# Mutations at the interface between a minibinder and a DinB-like protein

The starting design was a 68-residue helical minibinder that rested two of its helices against a DinB-like domain-containing protein from Bacteroidota. All structures and binding outcomes described here were computed, not measured.

Target sequence: MNKEAIIISIEHAYQNLINCIEGLDEHAFLMAAEGKWSAGKQLDHMIKSVAPVNMAMGLPNFIPALLFGKANRPSKTYEELVAKYKSKLAAGGKAPAKFEPPFISFENKSKLIARLNGLVQSVCKKIGRRTEESLDKTILPHPLLGKLTLREMLYFTAYHAAHHQASIEQAIATNEKITT

Starting binder sequence: MNPYAAAFAEFIVDTLENDPDLDGIKAEAADIVLDAVDEQDEILGNDEDDDDLAEAVRELRERLRELQ

Here is the predicted structure of the unmutated complex.
């Protein structure tokens, strides 16, 4: 995908996630099946995931290049990146326990949605300012996927919203089935 | 400020402070990172109750100003 298509993909994925969470009442926002995160915890997790990407996107290329080097391979396609992520999850790849989100109250829902929306708007502006070459040459570390180009990190950022929206929707559907 | 973004900024500052090969770019890099920290705080706000994170971010800004 070129940078304009990436912007559209991210805006669409996060608008869908935000609309999903905005529509939750207090019970749906706070509920969690055993061993699963509530929608509130997932919202906090999404903010924590996008914030460092937003910061890195604002840095000139020489800073990441000094820290992580430059890319020595072409960027994966969106489909290849998503397949790698799914493979890592299926192989038992998991975030360390220290990434467990705190309890998130319902009264904080609107504030956290505004924060996520602000981060997404900032990321998309920064994509627009970058060249296509910059997206393929700059590298950032990902905790599960290893070193990614910025383009690949942005593909992950787009997919990650859809992944967590599906988790929220599945949890709600399961609970409605139980409580009929 | 987000704790993971703060950790990323901390890594940059630590590298700048401890690598003499970077002395020629310290001031410029510090200005850029300080602006990035300010931008993120503007987006995220400052209404979280994490006093330890707030202190860590304040110390990070001071270290960046010393590098300028």
């Amino acid at each position: 995908m070129n940078k304009e298509a990436i912007i559209i993909s991210i805006e669409h994925a996060y608008q869908n996630l935000i609309n999903c969470i905005e529509g939750l009442d207090e019970h749906a926002f706070l509920m969690a099946a055993e061993g699963k995160w509530s929608a509130g915890k997932q919202l906090d997790h999404m903010i924590k995931s996008v914030a460092p990407v937003n910061m890195a996107m604002g840095l000139p290329n020489f800073i990441p290049a000094l820290l992580f080097g430059k890319a020595n391979r072409p960027s994966k396609t969106y489909e290849e990146l998503v397949a790698k992520y799914k493979s890592k999850l299926a192989a038992g790849g998991k975030a360390p326990a220290k990434f467990e989100p705190p309890f998130i109250s319902f009264e904080n829902k609107s504030k956290l949605i505004a924060r996520l929306n602000g981060l997404v708007q900032s990321v998309c502006k920064k994509i627009g300012r970058r060249t296509e070459e910059s997206l393929d040459k700059t590298i950032l570390p990902h905790p599960l996927l290893g070193k990614l180009t910025l383009r690949e990190m942005l593909y992950f950022t787009a997919y990650h919203a859809a992944h967590h929206q599906a988790s929220i929707e599945q949890a709600i559907a399961t609970n409605e089935k139980i409580t009929t | 400020m987000n704790p993971y973004a703060a950790a990323f900024a901390e890594f940059i500052v630590d590298t700048l402070e401890n690598d003499p090969d970077l002395d020629g770019i310290k001031a410029e890099a510090a200005d850029i990172v300080l602006d990035a920290v300010d931008e993120q705080d503007e987006i995220l706000g400052n209404d979280e109750d994490d006093d330890d994170l707030a202190e860590a971010v304040r110390e990070l800004r001071e270290r960046l100003r010393e590098l300028q």

Helix 1 ran from target Lys48 across a hydrophobic patch that included target Met55, Leu67 and Phe68. Helix 2 covered target Phe62 and Ile63 and reached toward target Arg115 and Lys126. Below, residues belong to the binder unless identified as the target's. Each trial was made on, and compared with, the current lead, initially the starting design.

## Helix 1, the N-terminal loop and the hydrophobic patch

Trial 1 put serine in place of Thr15, which lay against target Leu67. Predicted affinity was essentially unchanged, and the mutation was not kept. Serine only grazed the leucine, suggesting that the threonine methyl group contributed little.

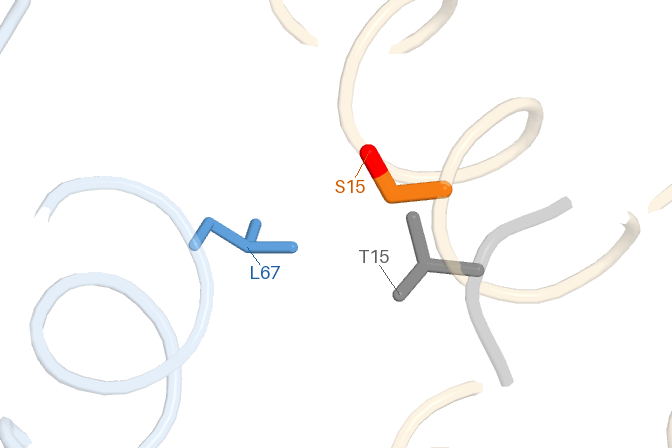
Serine in place of Thr15 beside target Leu67, with the old side chain gray, the new one orange and the target blue. In every panel, a dashed line is a polar contact in that particular model; only those that persist from model to model count as bonds in the text.

Trial 2 introduced asparagine in place of Pro3, a loop residue that brushed target Lys48, and arginine in place of Tyr4, which contacted target Lys48 and Phe99. The variant was a poorer predicted binder and was dropped. It could not be placed reliably; repulsion between arginine and the lysine was one possible cause.

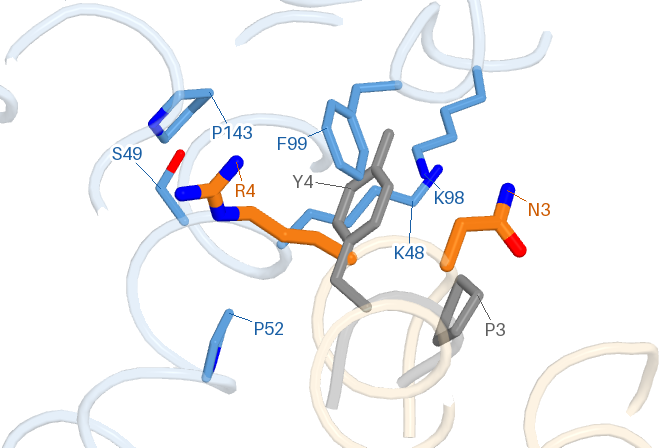
Asparagine in place of Pro3 and arginine in place of Tyr4, near target Lys48, Lys98 and Phe99.

Trial 3 combined serine in place of Pro3 with leucine in place of Val33 on helix 2. The old residues made only glancing contact with target Lys48 and Ile63, respectively. The pair was expected to enhance affinity greatly, and the variant became the current lead. Ser3 settled against target Lys48, and Leu33 against target Leu59. Tyr4 and the Ala5 backbone gained hydrogen bonds to the backbones of target Pro141 and Lys48, respectively. Helix 1 may have been better seated, although neither mutation could be credited alone.

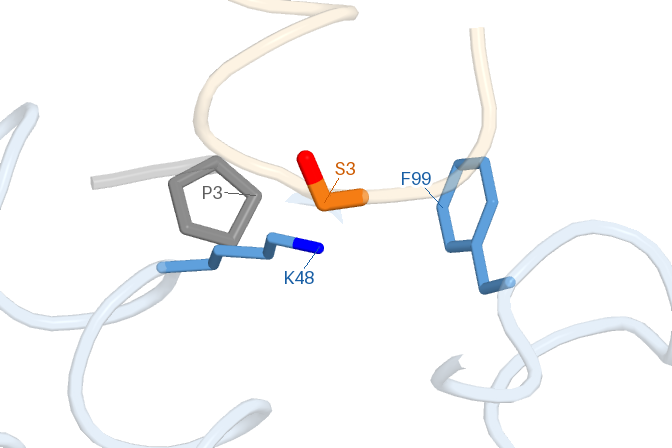
Serine in place of Pro3 near target Lys48 and Phe99, with the old binder superimposed on the new pose.

Trial 4 tested isoleucine in place of Phe8, whose ring now sat among target Pro52, Phe68, Leu140 and Pro141. This design was predicted to bind much more weakly and was discarded. Of those partners, isoleucine reached only target Pro52, and both recently gained hydrogen bonds disappeared. The shorter, branched side chain probably could not fill the pocket.

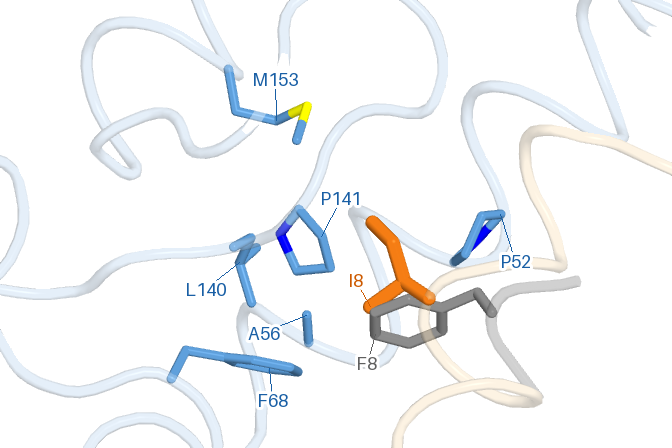
Isoleucine in place of Phe8 among target Pro52, Phe68, Leu140 and Pro141.

## Helix 2 and the surface around target Ala51

Trial 5 placed lysine in place of Glu39, which formed a salt bridge with target Lys126. The mutation was expected to reduce affinity sharply and was not adopted. No dependable pose emerged, plausibly because two positive charges now faced each other.

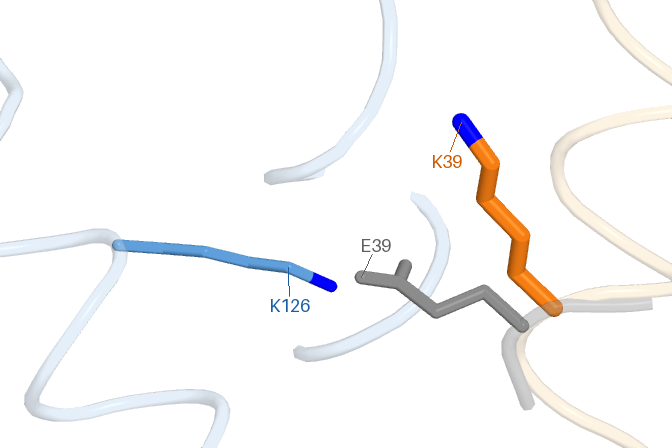
Lysine in place of Glu39 beside target Lys126.

Trial 6 paired phenylalanine in place of Leu33, which touched target Leu59, with arginine in place of Glu39, the partner of target Lys126. The result was a far poorer predicted binder, leaving the current lead unchanged. Its placement was uncertain. Charge reversal might again have sufficed, so the effect of phenylalanine remained unknown.

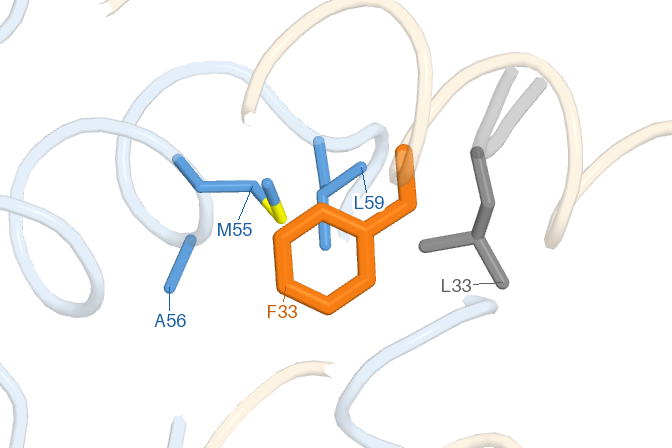
Phenylalanine in place of Leu33 near target Met55, Ala56 and Leu59, overlaid on the earlier pose.

In trial 7, helix 1 received glutamate in place of Ala5, which touched target Lys48 and Pro52, and isoleucine in place of Phe11, which touched target Phe68. Helix 2 received histidine in place of Gln40, which hydrogen-bonded to target Ala51 and Asn54, and tyrosine in place of Ile43, which met target Gly118 and Leu119. Predicted binding was much weaker, and none was retained. With no reliable pose, the loss could not be traced to particular contacts.

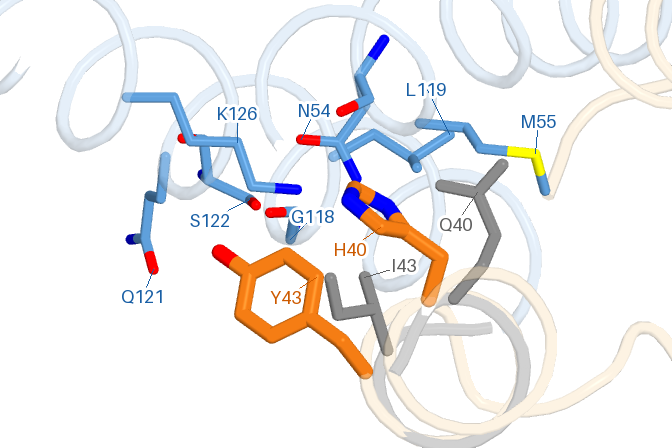
Histidine in place of Gln40 and tyrosine in place of Ile43, overlaid on the earlier pose near target Asn54, Gly118 and Leu119.

Trial 8 put glutamine in place of Ala5, whose backbone bonded to that of target Lys48. Expected to reduce affinity substantially, it was set aside. The binder shifted: Gln5 hydrogen-bonded to the backbone of target Ala51 and touched target Met55, while Tyr4 lost its bond to target Pro141. The close approach at position 5 apparently left little room for a long side chain, which would also fit the glutamate of trial 7.

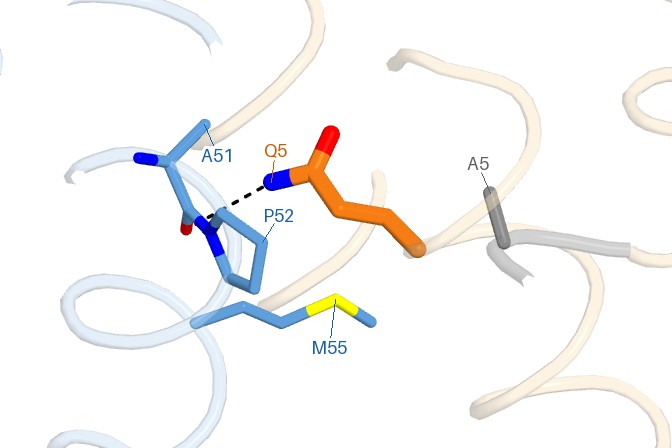
Glutamine in place of Ala5 near target Ala51, Pro52 and Met55, with the old binder superimposed on the new pose.

## The region around target Pro141 and the charged rim

Trial 9 introduced tryptophan in place of Phe11, which leaned on target Phe68. The variant was predicted to bind more tightly and became the current lead. Trp11 lay against target Pro141 and Pro143, Phe8 gave up its contact with the former, and Tyr4 reached target Met153. Aromatic faces stack well on proline rings, and the broader indole probably covered this surface better.

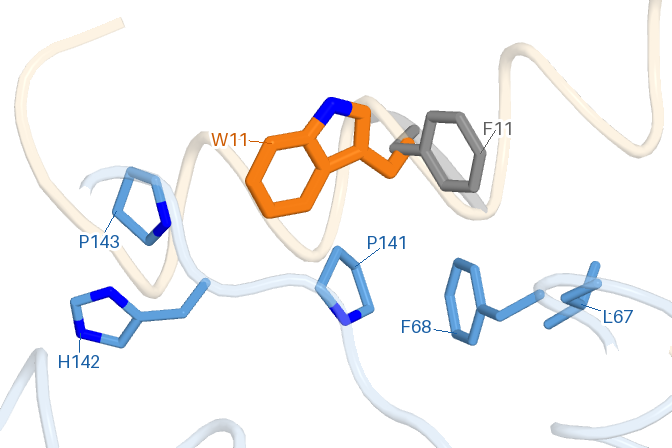
Tryptophan in place of Phe11, with target Phe68, Pro141, His142 and Pro143.

Trial 10 brought arginine in place of Glu39 and tyrosine in place of Asp49, which formed salt bridges with target Lys126 and Lys111, respectively. It added lysine in place of Ile43, beside target Gly118 and Leu119, and glycine in place of Asn46, a loop residue hydrogen-bonded to target Arg115. This much poorer predicted binder was discarded. Its pose was unresolved, but added positive charge probably suited this basic rim badly.

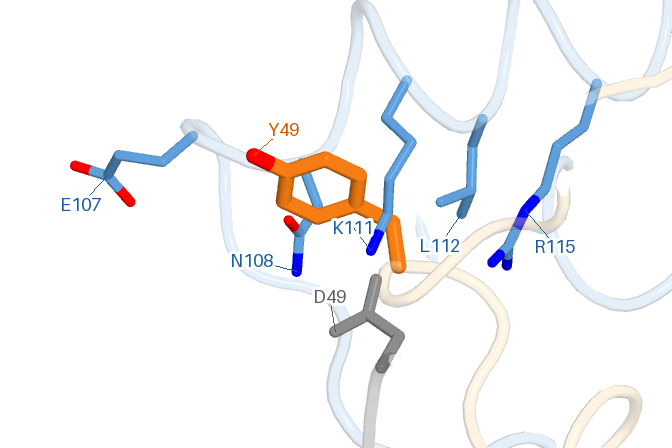
Tyrosine in place of Asp49 near target Lys111 and Arg115, overlaid on the earlier pose.

Trial 11 tested glutamine in place of Thr15, against target Leu67, with tryptophan in place of Asp52. That helix 3 aspartate paired with target Lys48 and lay near target Asp44 and Pro102. Together they were expected to reduce affinity markedly, and neither was kept. Gln15 still touched target Leu67, and Trp52 rested on target Lys48, but Ala5 lost its hold on that lysine. Exchanging a salt bridge for bulk may have unsettled helix 1.

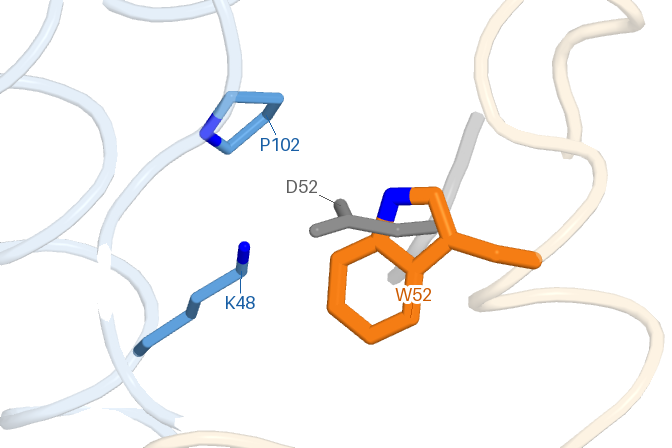
Tryptophan in place of Asp52 beside target Lys48 and Pro102.

## The central hydrophobic surface and flanking loops

Trial 12 put glutamine in place of Phe8, which contacted target Pro52, Phe68 and Leu140, and leucine in place of Thr15, on target Leu67. The loops received aspartate in place of Asn2, which skimmed target Lys98 to Glu100, and glutamate in place of Gly45, which had no lasting contact. Far weaker binding was predicted, so the current lead stood. No pose was trustworthy, though a polar amide in the Phe8 pocket was a plausible contributor.

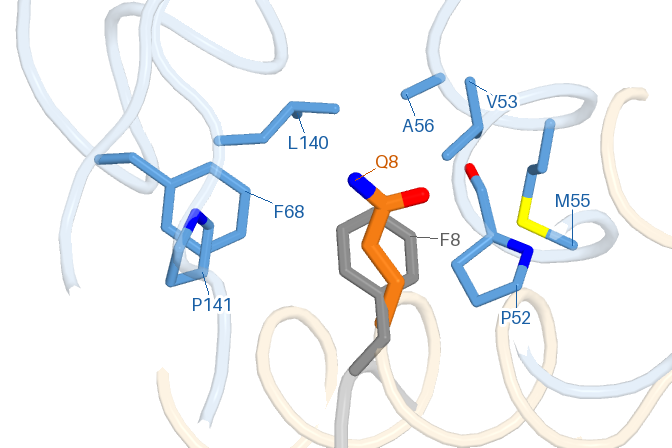
Glutamine in place of Phe8 among target Pro52, Phe68 and Leu140, overlaid on the earlier pose.

Trial 13 combined alanine in place of Val13, serine in place of Thr15, valine in place of Ile25 and tyrosine in place of Gln40. Val13 had no regular partner, Thr15 touched target Leu67, Ile25 touched target Leu66, and Gln40 hydrogen-bonded to target Ala51 and Asn54. The variant was a better predicted binder and became the current lead. Tyr40 covered target Ala51, Pro52 and Met55, Ser15 bonded to the backbone of target Leu67, and Val25 added target Phe62. Broader nonpolar contact may have outweighed losses that included the Glu39 salt bridge. Serine alone had been neutral earlier, and no single mutation could be credited.

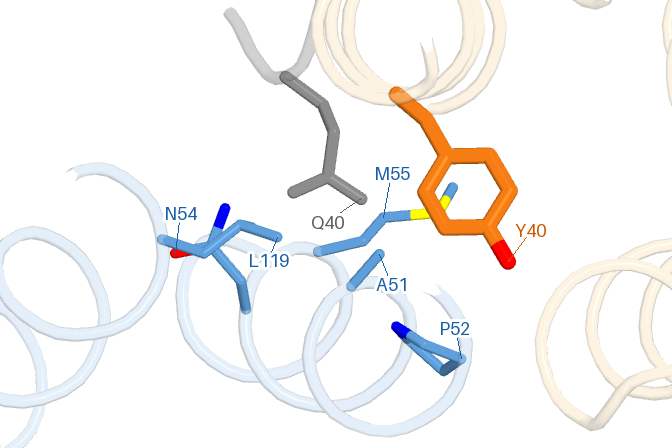
Tyrosine in place of Gln40, with target Ala51, Pro52, Asn54 and Met55.

Trial 14 introduced aspartate in place of Asn2, at the edge of target Phe99. On helix 2, it put valine in place of Ile32 (against target Pro60, Phe62 and Ile63), tryptophan in place of Ala36 (against target Met55) and glutamate in place of Leu44 (against target Lys48 and Ala51). The set was expected to reduce affinity severely and was dropped. The binder's position was uncertain; crowding at position 36 or lost hydrophobic contact could have been responsible.

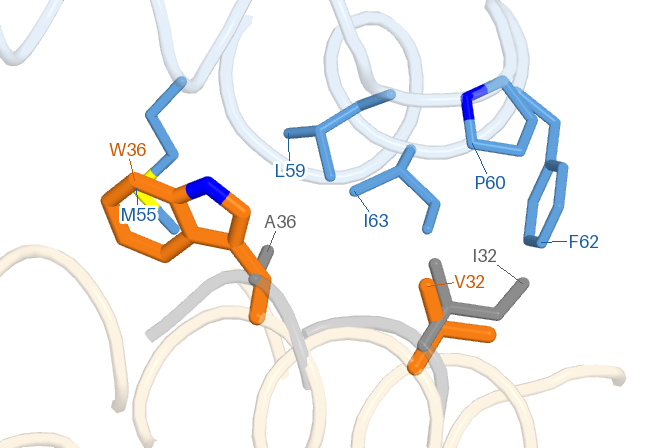
Tryptophan in place of Ala36 and valine in place of Ile32, overlaid on the earlier pose near target Met55, Pro60, Phe62 and Ile63.

Trial 15 tested serine in place of Phe8, by then surrounded by target Pro52, Met55, Phe68 and Leu140. The design was predicted to bind far more weakly, and phenylalanine stayed. No convincing pose was found. Like isoleucine and glutamine, serine presumably could not replace the ring's broad nonpolar surface.

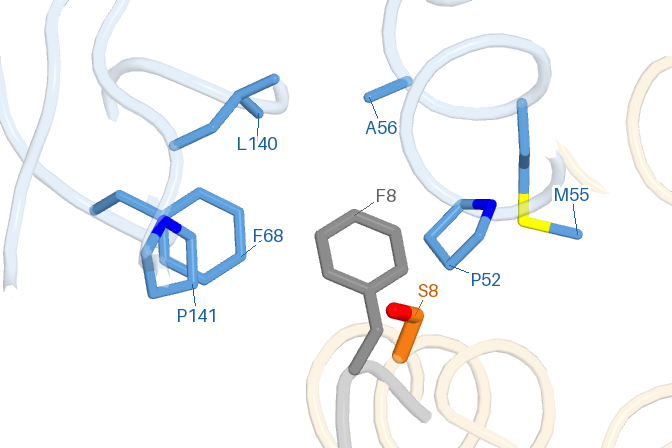
Serine in place of Phe8 among target Pro52, Met55, Phe68 and Leu140, overlaid on the earlier pose.

Trial 16 put glutamate in place of both Tyr40, which covered target Ala51, Pro52 and Met55, and Gly45, which grazed target Arg115. A poorer predicted binder resulted and was not retained. Glu40 hydrogen-bonded to target Asn54 but missed target Pro52, Glu45 hardly engaged target Arg115, and Ser15 lost target Leu67. This suggested, without isolating it, that aromatic coverage served position 40 better than hydrogen bonding.

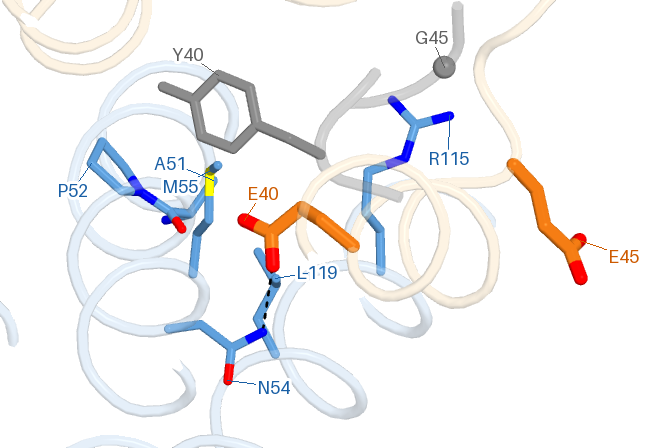
Glutamate in place of Tyr40 and Gly45, with target Pro52, Asn54, Met55 and Arg115.

## The whole interface

The best design overall came from trial 13 and was predicted to bind far more tightly than the starting design. It carried Ser3, Trp11, Ala13, Ser15, Val25, Leu33 and Tyr40.

Final binder sequence: MNSYAAAFAEWIADSLENDPDLDGVKAEAADILLDAVDEYDEILGNDEDDDDLAEAVRELRERLRELQ

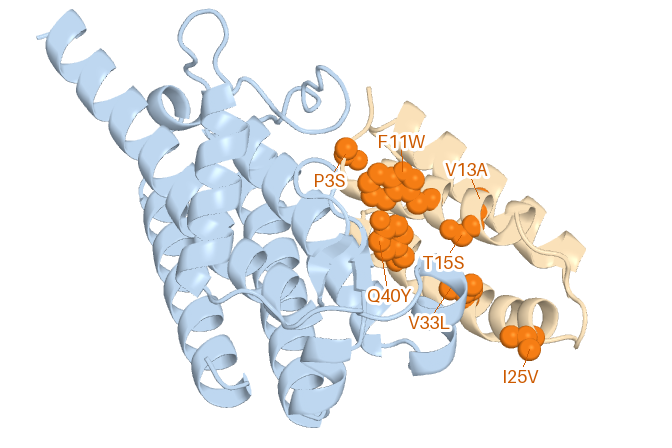
The final complex, with the target pale blue, the binder pale orange and side chains that differ from the start as orange spheres.

The predictions favored an aromatic face on helix 1: Tyr4 bonded to the backbone of target Pro141, Phe8 filling the pocket at target Pro52, Phe68 and Leu140, and Trp11 spanning target Pro141 to Pro143. A small residue suited position 5, and serine or threonine suited position 15. On helix 2, with evidence only from combined mutations, they favored aliphatic side chains at positions 25, 32 and 33, alanine at 36 and tyrosine at 40. They argued against a nonaromatic residue at 8, a long side chain at 5 and positive charge at 39, although the salt bridge there appeared dispensable.